# Mutational analysis of a minibinder against a protein arginine phosphatase

The target was a low molecular weight protein arginine phosphatase from Halobacteroidaceae, an enzyme of a class that removes phosphate from phosphoarginine. Its binding site was built largely from loops, with helices contributing along the edge. No binding was measured, and every structure and outcome described here came from a predictive model.

Target sequence: MNKKVLFVCTGNTCRSSMAEYLARQLTAADKYTFDSAGLAAIEGSAAAEPAVEVMAEQGIDISEHQAKRLAADLADEADLILTMTYRHKKNILENLSVSEAKVFTLKEFASKKEATSKSGLAELDISDPFGQSLTTYRQCAQEIETAIKSALTRLKENDF

Starting binder sequence: MNKKIKKAKEVLEKGLTDEEIDYLEREAATGSDDAKYRFHALDIYSEKVEKSKDEPEKAKYFRGALRLIIDDIIDRMKRLEKENPEYKELHKQ

Co-folded model of the target and the binder:
Amino acid sequence: MNKKVLFVCTGNTCRSSMAEYLARQLTAADKYTFDSAGLAAIEGSAAAEPAVEVMAEQGIDISEHQAKRLAADLADEADLILTMTYRHKKNILENLSVSEAKVFTLKEFASKKEATSKSGLAELDISDPFGQSLTTYRQCAQEIETAIKSALTRLKENDF
Amino acid sequence: MNKKIKKAKEVLEKGLTDEEIDYLEREAATGSDDAKYRFHALDIYSEKVEKSKDEPEKAKYFRGALRLIIDDIIDRMKRLEKENPEYKELHKQ
């Protein structure tokens, strides 16, 4: 039975779109289904051009990505929700009726450390590259990829 | 004040602090395509809050989304200033 992993950021055109496709590339997707959404997504928006370019440099085509808004049905269907930041996690838990047990920041889940509103929040957030250089998008993609590798290891170890 | 910032301020229950408005005005002044995209999103979600006045749960959601967009802009500007102190001087103009 495939576990559904949902990546969430604000717009679903940069961070969470890259995360979705990186996760698909990094695993044989026979145990996991990956998807993404944005809390403030403009439905149907394409991935940001720098995101498309950075992913293409890695041989991953995300040009067909269409942003979608996170809604209750999508959140309920997910077995695991991995947000890019603590603010995203807090927003989901405050505004959607989903179990706290399935919502983490990506880096929190990857590191097995709890994200909080205190010091260490920046350490467990993946900053928004939107409006920044292609180099920043590459660094963001690398940060996401590293976190996804650890997250996938945790998933396999715990049969999450 | 930029019209989209003013509208966002009006529909947020807690409003925006002077510091937050300052950061948003500086981002608006860049005029980059990325700034235009983020300010387009501000306008869309401000309108969605207004149109959802009779649907409290939808209005709450749209205000939350609006707040997240604002926070992303502010966090970006703070990071740029930390990495490039000359950006602080730019936004004093």

The 93-residue binder presented its third and fourth helices to the target. Each mutant was made from, and compared with, the best design so far, termed the incumbent.

## 1. Mutant D34L/Y37F/D71L

In the binder's third helix, D34 lay against target F130 and G131, hydrogen-bonding to the G131 backbone, and Y37 touched target I42 and F130. In the fourth, D71 formed a salt bridge with target R87. With D34L, Y37F and D71L, predicted affinity fell. No reliable complex emerged. Losing two carboxylates may have been costly, but the three mutations could not be separated.

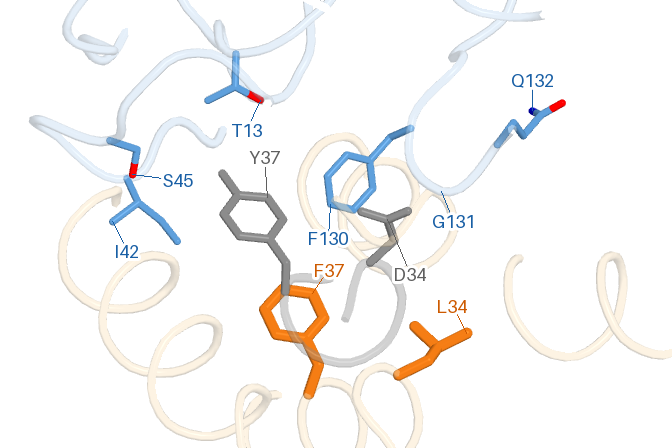
Y37F and D34L overlaid on the incumbent's pose near target I42, F130 and G131, with old side chains gray, new ones orange and target residues blue. In every panel, a dashed line is a polar contact in that particular model; only those that persist from model to model count as bonds in the text.

## 2. Mutant D75K

Binder D75, in the fourth helix, also formed a salt bridge with target R87. For D75K, the prediction was weaker binding than the incumbent's. The binder's placement became uncertain, plausibly because lysine turned an attraction to R87 into a repulsion.

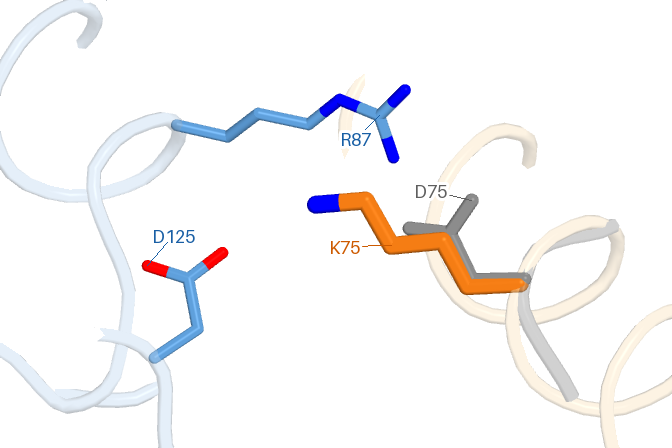
D75K overlaid on the incumbent's pose beside target R87 and D125.

## 3. Mutant L68I/D71S/D72Q

Along the fourth helix, L68 packed against target L39, R87, H88 and N91, and D71 paired with R87. Binder D72 hydrogen-bonded to target T10 and paired with R15, while lying near the like-charged D128. The model estimated that L68I, D71S and D72Q together diminished binding. It gave no dependable pose. Removing two acids that faced arginines was a possible cause, as was the altered branching at position 68.

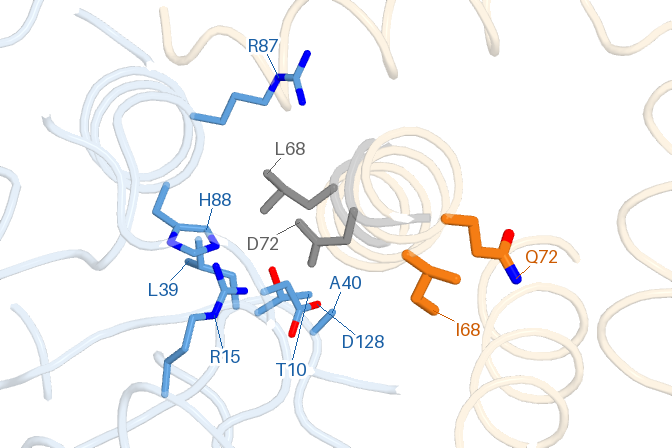
L68I and D72Q overlaid on the incumbent's pose among target T10, R15, L39, R87 and H88.

## 4. Mutant Y37F

Binder Y37 rested on target I42 and F130. Applied alone, Y37F was predicted to be highly beneficial, and this mutant became the incumbent.

F37 kept both contacts and also reached target S45. Elsewhere, binder Y45 gained packing against target A41, and binder F62 against target R69, although binder D34, R76 and R79 lost hydrogen bonds to the backbone of target G131, F130 and D128, respectively. The hydrophobic surface probably suited a ring without a hydroxyl, a group that is costly to bury without a partner.

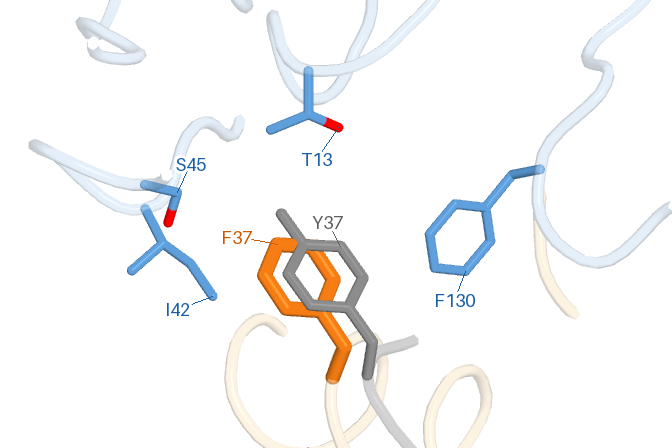
Y37F beside target T13, I42, S45 and F130.

## 5. Mutant H40K

In the incumbent, H40 of the third helix packed against target I42. The H40K mutant was predicted to engage the target far less strongly. Its pose was unresolved, but a flexible, charged lysine may have been a poor substitute for a compact ring beside a hydrophobic residue.

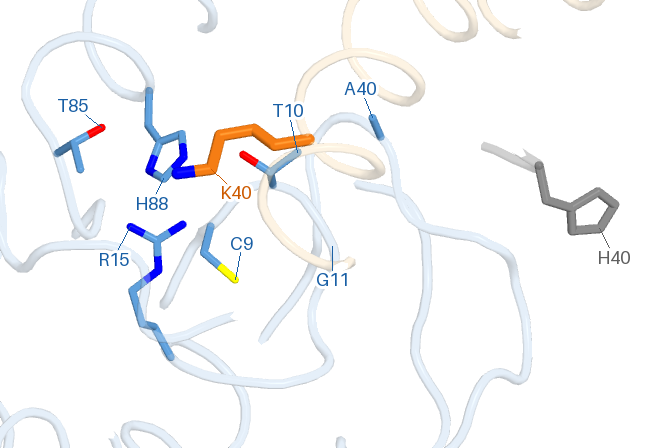
H40K overlaid on the incumbent's pose near target T10, R15, A40 and H88.

## 6. Mutant E89N

Binder E89, in the fifth helix, had no consistent contact with the target. With E89N, predicted affinity fell sharply. No convincing complex was obtained, and the contacts offered no explanation.

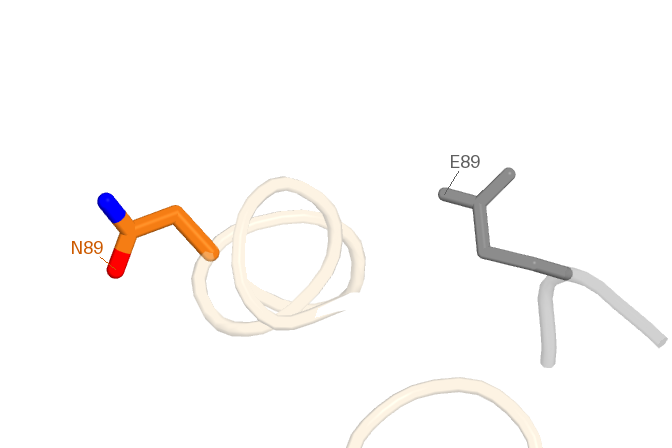
E89N overlaid on the incumbent's pose, with no target residue close enough to draw.

## 7. Mutant D34K/K60I/F62R

Binder D34 touched target F130 and G131. In the fourth helix, K60 hydrogen-bonded to the backbone of target E94 and touched N95, while F62 lay against target R69. For D34K, K60I and F62R combined, modelled binding was greatly weakened. The pose was uncertain, and each mutation had a possible cost: a reversed charge at 34, a lost hydrogen-bond donor at 60, and an arginine facing another at 62.

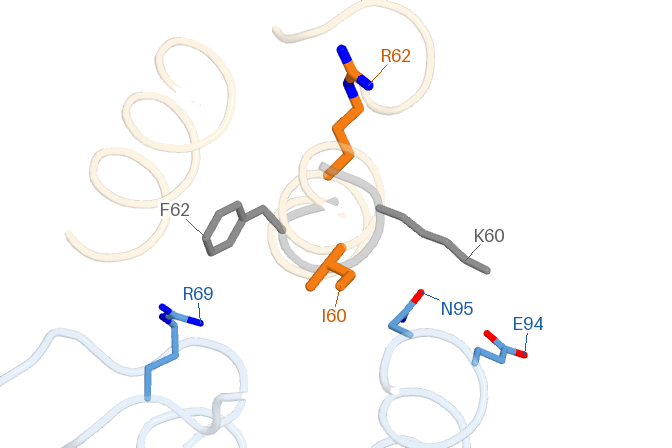
K60I and F62R overlaid on the incumbent's pose near target R69, E94 and N95.

## 8. Mutant D75E

Binder D75 still paired with target R87. The model estimated that D75E, which kept the charge but added a methylene, greatly diminished binding. It could not place the binder reliably. Taken with D75K, this suggested that both the charge and the short reach of aspartate mattered.

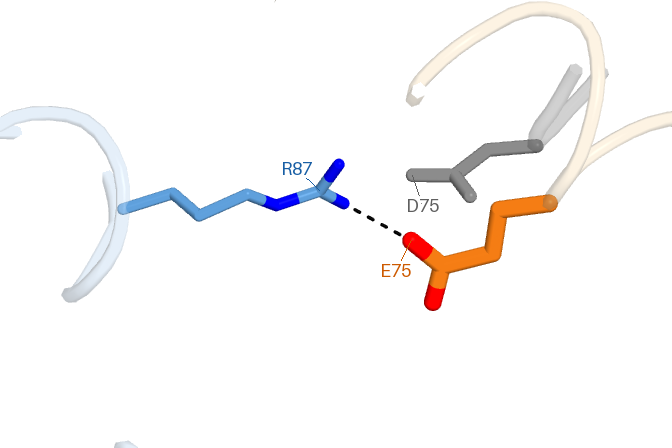
D75E beside target R87.

## 9. Mutant F62M/L68F/R76K

In the fourth helix, F62 touched target R69, L68 packed against target L39, R87, H88 and N91, and R76 hydrogen-bonded to the backbone of target G131. Together, F62M, L68F and R76K were predicted to be highly detrimental. No trustworthy pose resulted. Crowding at position 68 was conceivable, but the losses of the F62 ring and the R76 guanidinium could also have contributed.

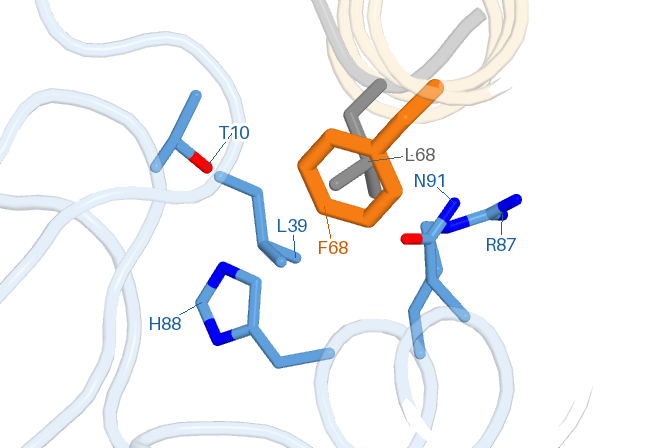
L68F among target T10, L39, R87, H88 and N91.

## 10. Mutant D34N

Binder D34 lay against target F130 and G131. The D34N mutant was predicted to engage the target much less strongly than the incumbent. N34 retained both contacts, but binder F37 lost target S45, and binder H40 and A41 lost target I42. Because asparagine is nearly the same size as aspartate, the missing charge was the likelier cause.

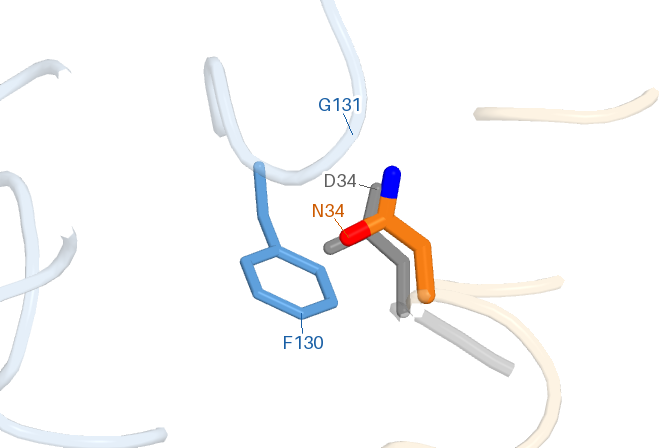
D34N beside target F130 and G131.

## 11. Mutant D34S

The same aspartate, next to target F130 and G131, was replaced by serine. With D34S, predicted affinity dropped steeply. The binder had no well-defined pose, again consistent with a preference for an acid, although serine was also smaller.

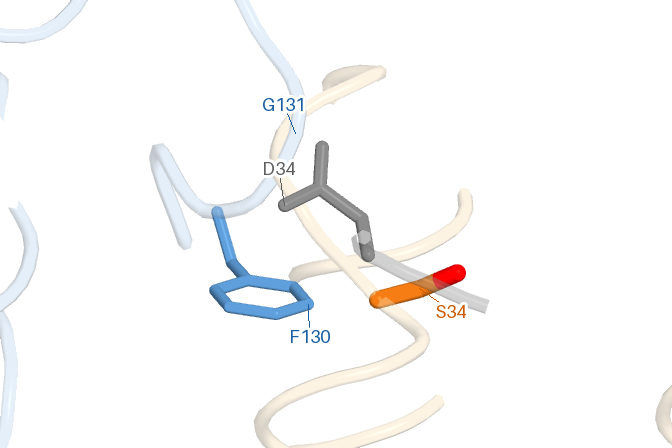
D34S overlaid on the incumbent's pose beside target F130 and G131.

## 12. Mutant R38Y/Y45R/Y61F

In the third helix, R38 paired with target D128 and touched F130, while Y45 packed against target A40, A41 and R69 and hydrogen-bonded to the A41 backbone. In the fourth, Y61 hydrogen-bonded to the backbone of target L39 and L70 and touched R69 and L96. For R38Y, Y45R and Y61F, the prediction was much weaker binding. The complex was poorly defined. Placing an arginine near target R69 may have hurt, although Y45R was never tested alone.

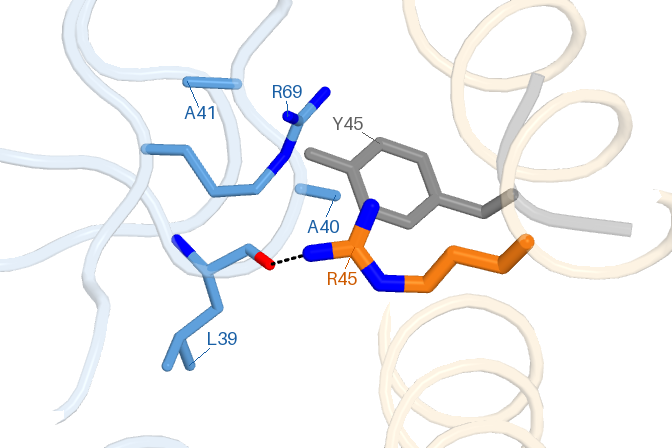
Y45R near target L39, A40, A41 and R69.

## 13. Mutant Y45W

Binder Y45 covered target A40, A41 and R69, with a hydrogen bond to the A41 backbone. The model estimated that Y45W strongly diminished binding. W45 still touched target A40 and R69, but it lost A41 and hydrogen-bonded to the A40 backbone instead. Binder H40 also lost target I42, and binder F62 lost R69. The larger indole seemed to fit this loop less well than tyrosine.

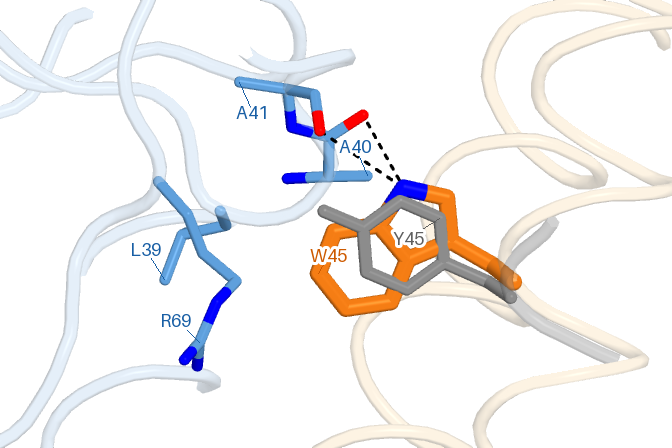
Y45W near target L39, A40, A41 and R69.

## 14. Mutant D34E

Binder D34, against target F130 and G131, was lengthened to glutamate. D34E was predicted to be beneficial, and it joined Y37F in the incumbent. E34 touched the same two residues, so the contacts did not explain the gain. Glutamate preserved the charge and generally favors helices more than aspartate does, which may have steadied the third helix.

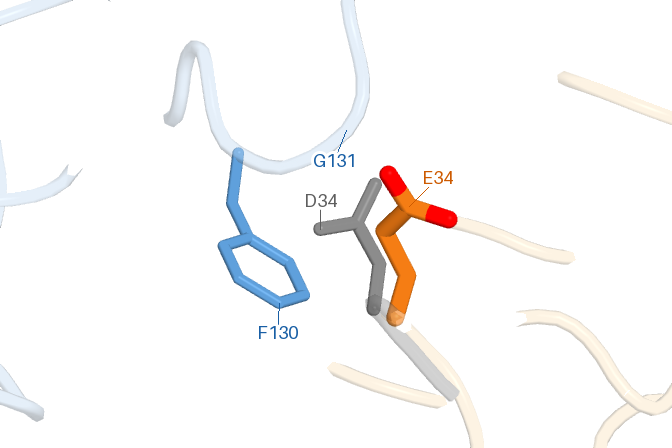
D34E beside target F130 and G131.

## 15. Mutant E27Y/R38D/Y61M

Binder E27, in the second helix, had no persistent target contact. Binder R38 paired with target D128 and touched F130, and binder Y61 hydrogen-bonded to the backbone of target L39 and L70 while touching R69 and L96. The E27Y/R38D/Y61M mutant was predicted to engage the target more strongly than the incumbent, and all three mutations were carried forward.

Y27 and D38 only grazed target F130, and M61 kept just L96. Binder L68 exchanged target N91 for T10, binder D72 gained a salt bridge with target R87, and binder R76 approached the like-charged target R15. A small resettling of the fourth helix may have outweighed the lost polar bonds, but no single mutation could be credited.

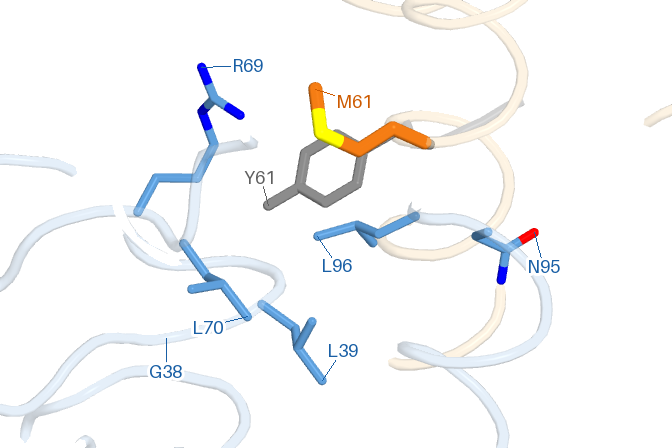
Y61M near target L39, R69, L70 and L96.

## 16. Mutant E34Q/I44V/L68F

Binder E34 touched target F130 and G131, I44 in the third helix touched target I42, and L68 packed against target T10, L39, R87 and H88. With E34Q, I44V and L68F, predicted affinity fell substantially. Q34 and V44 kept their contacts, whereas F68 exchanged target T10 for N91, and binder D72 lost its packing against T10. Neutralizing position 34 echoed D34N, but the altered bulk at 44 or 68 could also have mattered.

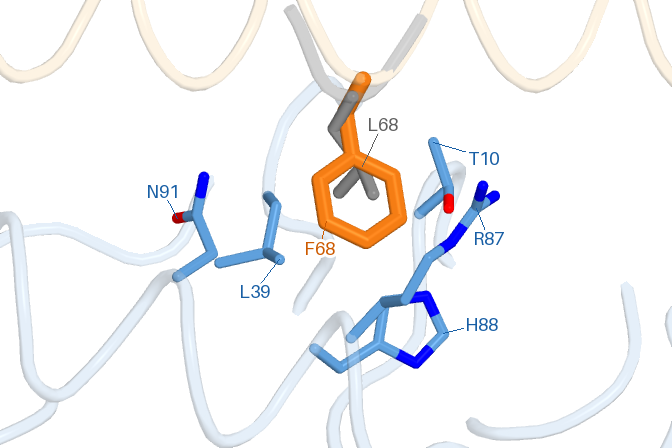
L68F among target T10, L39, R87, H88 and N91.

## 17. Mutant F37M

Binder F37 now bridged target I42 and F130. For F37M, predicted binding was essentially unchanged, and the incumbent was retained. M37 touched only F130, while binder H40, M61 and D72 lost packing against target I42, L96 and T10, respectively. Nonpolar character seemed to matter more here than an aromatic ring.

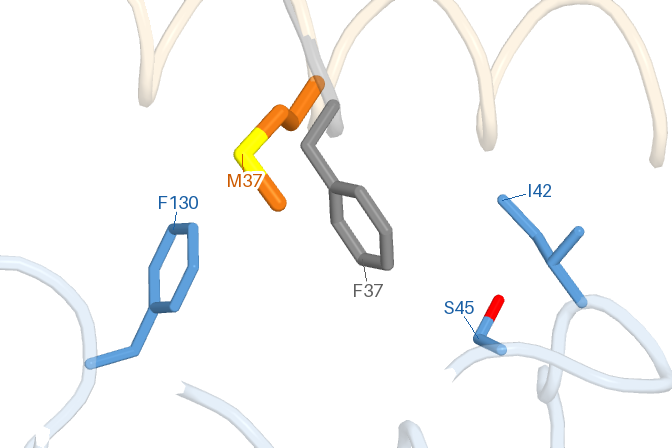
F37M near target I42, S45 and F130.

## 18. Mutant A41F

Binder A41, in the third helix, touched target I42. The model estimated that A41F diminished binding. F41 still touched I42, and binder M61 gained target A71, but binder F37 and H40 both lost I42. The large ring probably displaced its neighbors from that shared surface.

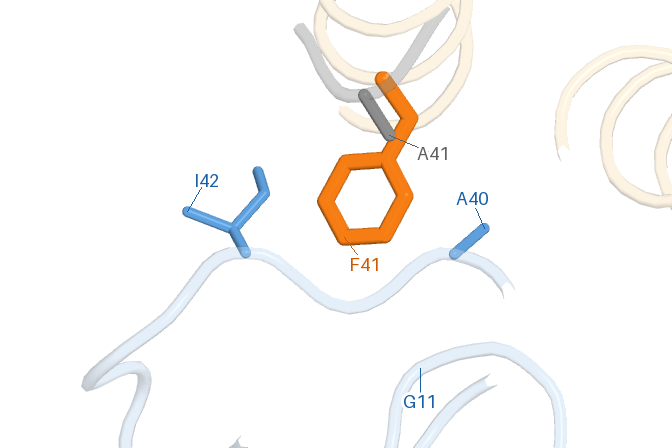
Binder A41F near target G11, A40 and I42.

## The final design and the target's preferences

The best design was mutant 15, which carried E27Y, D34E, Y37F, R38D and Y61M. Its interface was modelled with confidence, and its predicted binding was far better than that of the starting design.

Final binder sequence: MNKKIKKAKEVLEKGLTDEEIDYLERYAATGSDEAKFDFHALDIYSEKVEKSKDEPEKAKMFRGALRLIIDDIIDRMKRLEKENPEYKELHKQ

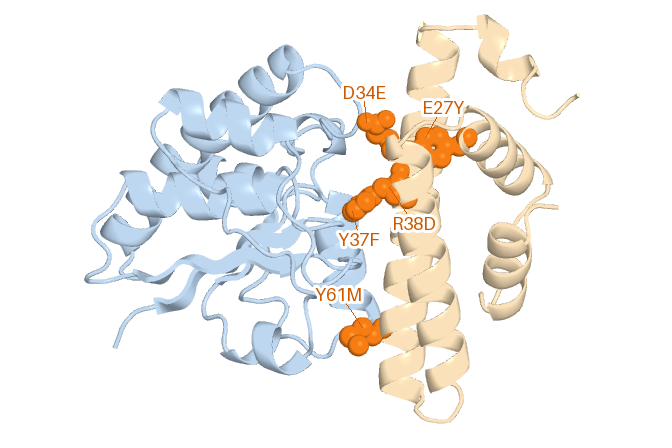
The final complex, with the target pale blue, the binder pale orange and side chains that differ from the start as orange spheres.

On the binder's third helix, the predictions favored a nonpolar residue at 37, phenylalanine or methionine, facing target I42 and F130. Around target I42 they favored histidine over lysine at 40 and a small side chain at 41, with I44 completing the patch. Binder position 45 was best served by tyrosine against target A40, A41 and R69, and position 34 by an acid, preferably glutamate, beside target F130 and G131.

On the fourth helix, the predictions favored aspartate at 75, paired with target R87. They also supported keeping binder D71 and D72 near R87, L68 against target T10, L39 and H88, and K60 and F62 against target E94 and R69, although these were changed only in combinations. Methionine at 61, on target L96, was likewise adopted within a group. Overall, the predictions argued against neutralizing position 34, lengthening or reversing the acid at 75, adding bulk at 41 or 45, and assuming that a distant residue such as binder E89 could be changed freely.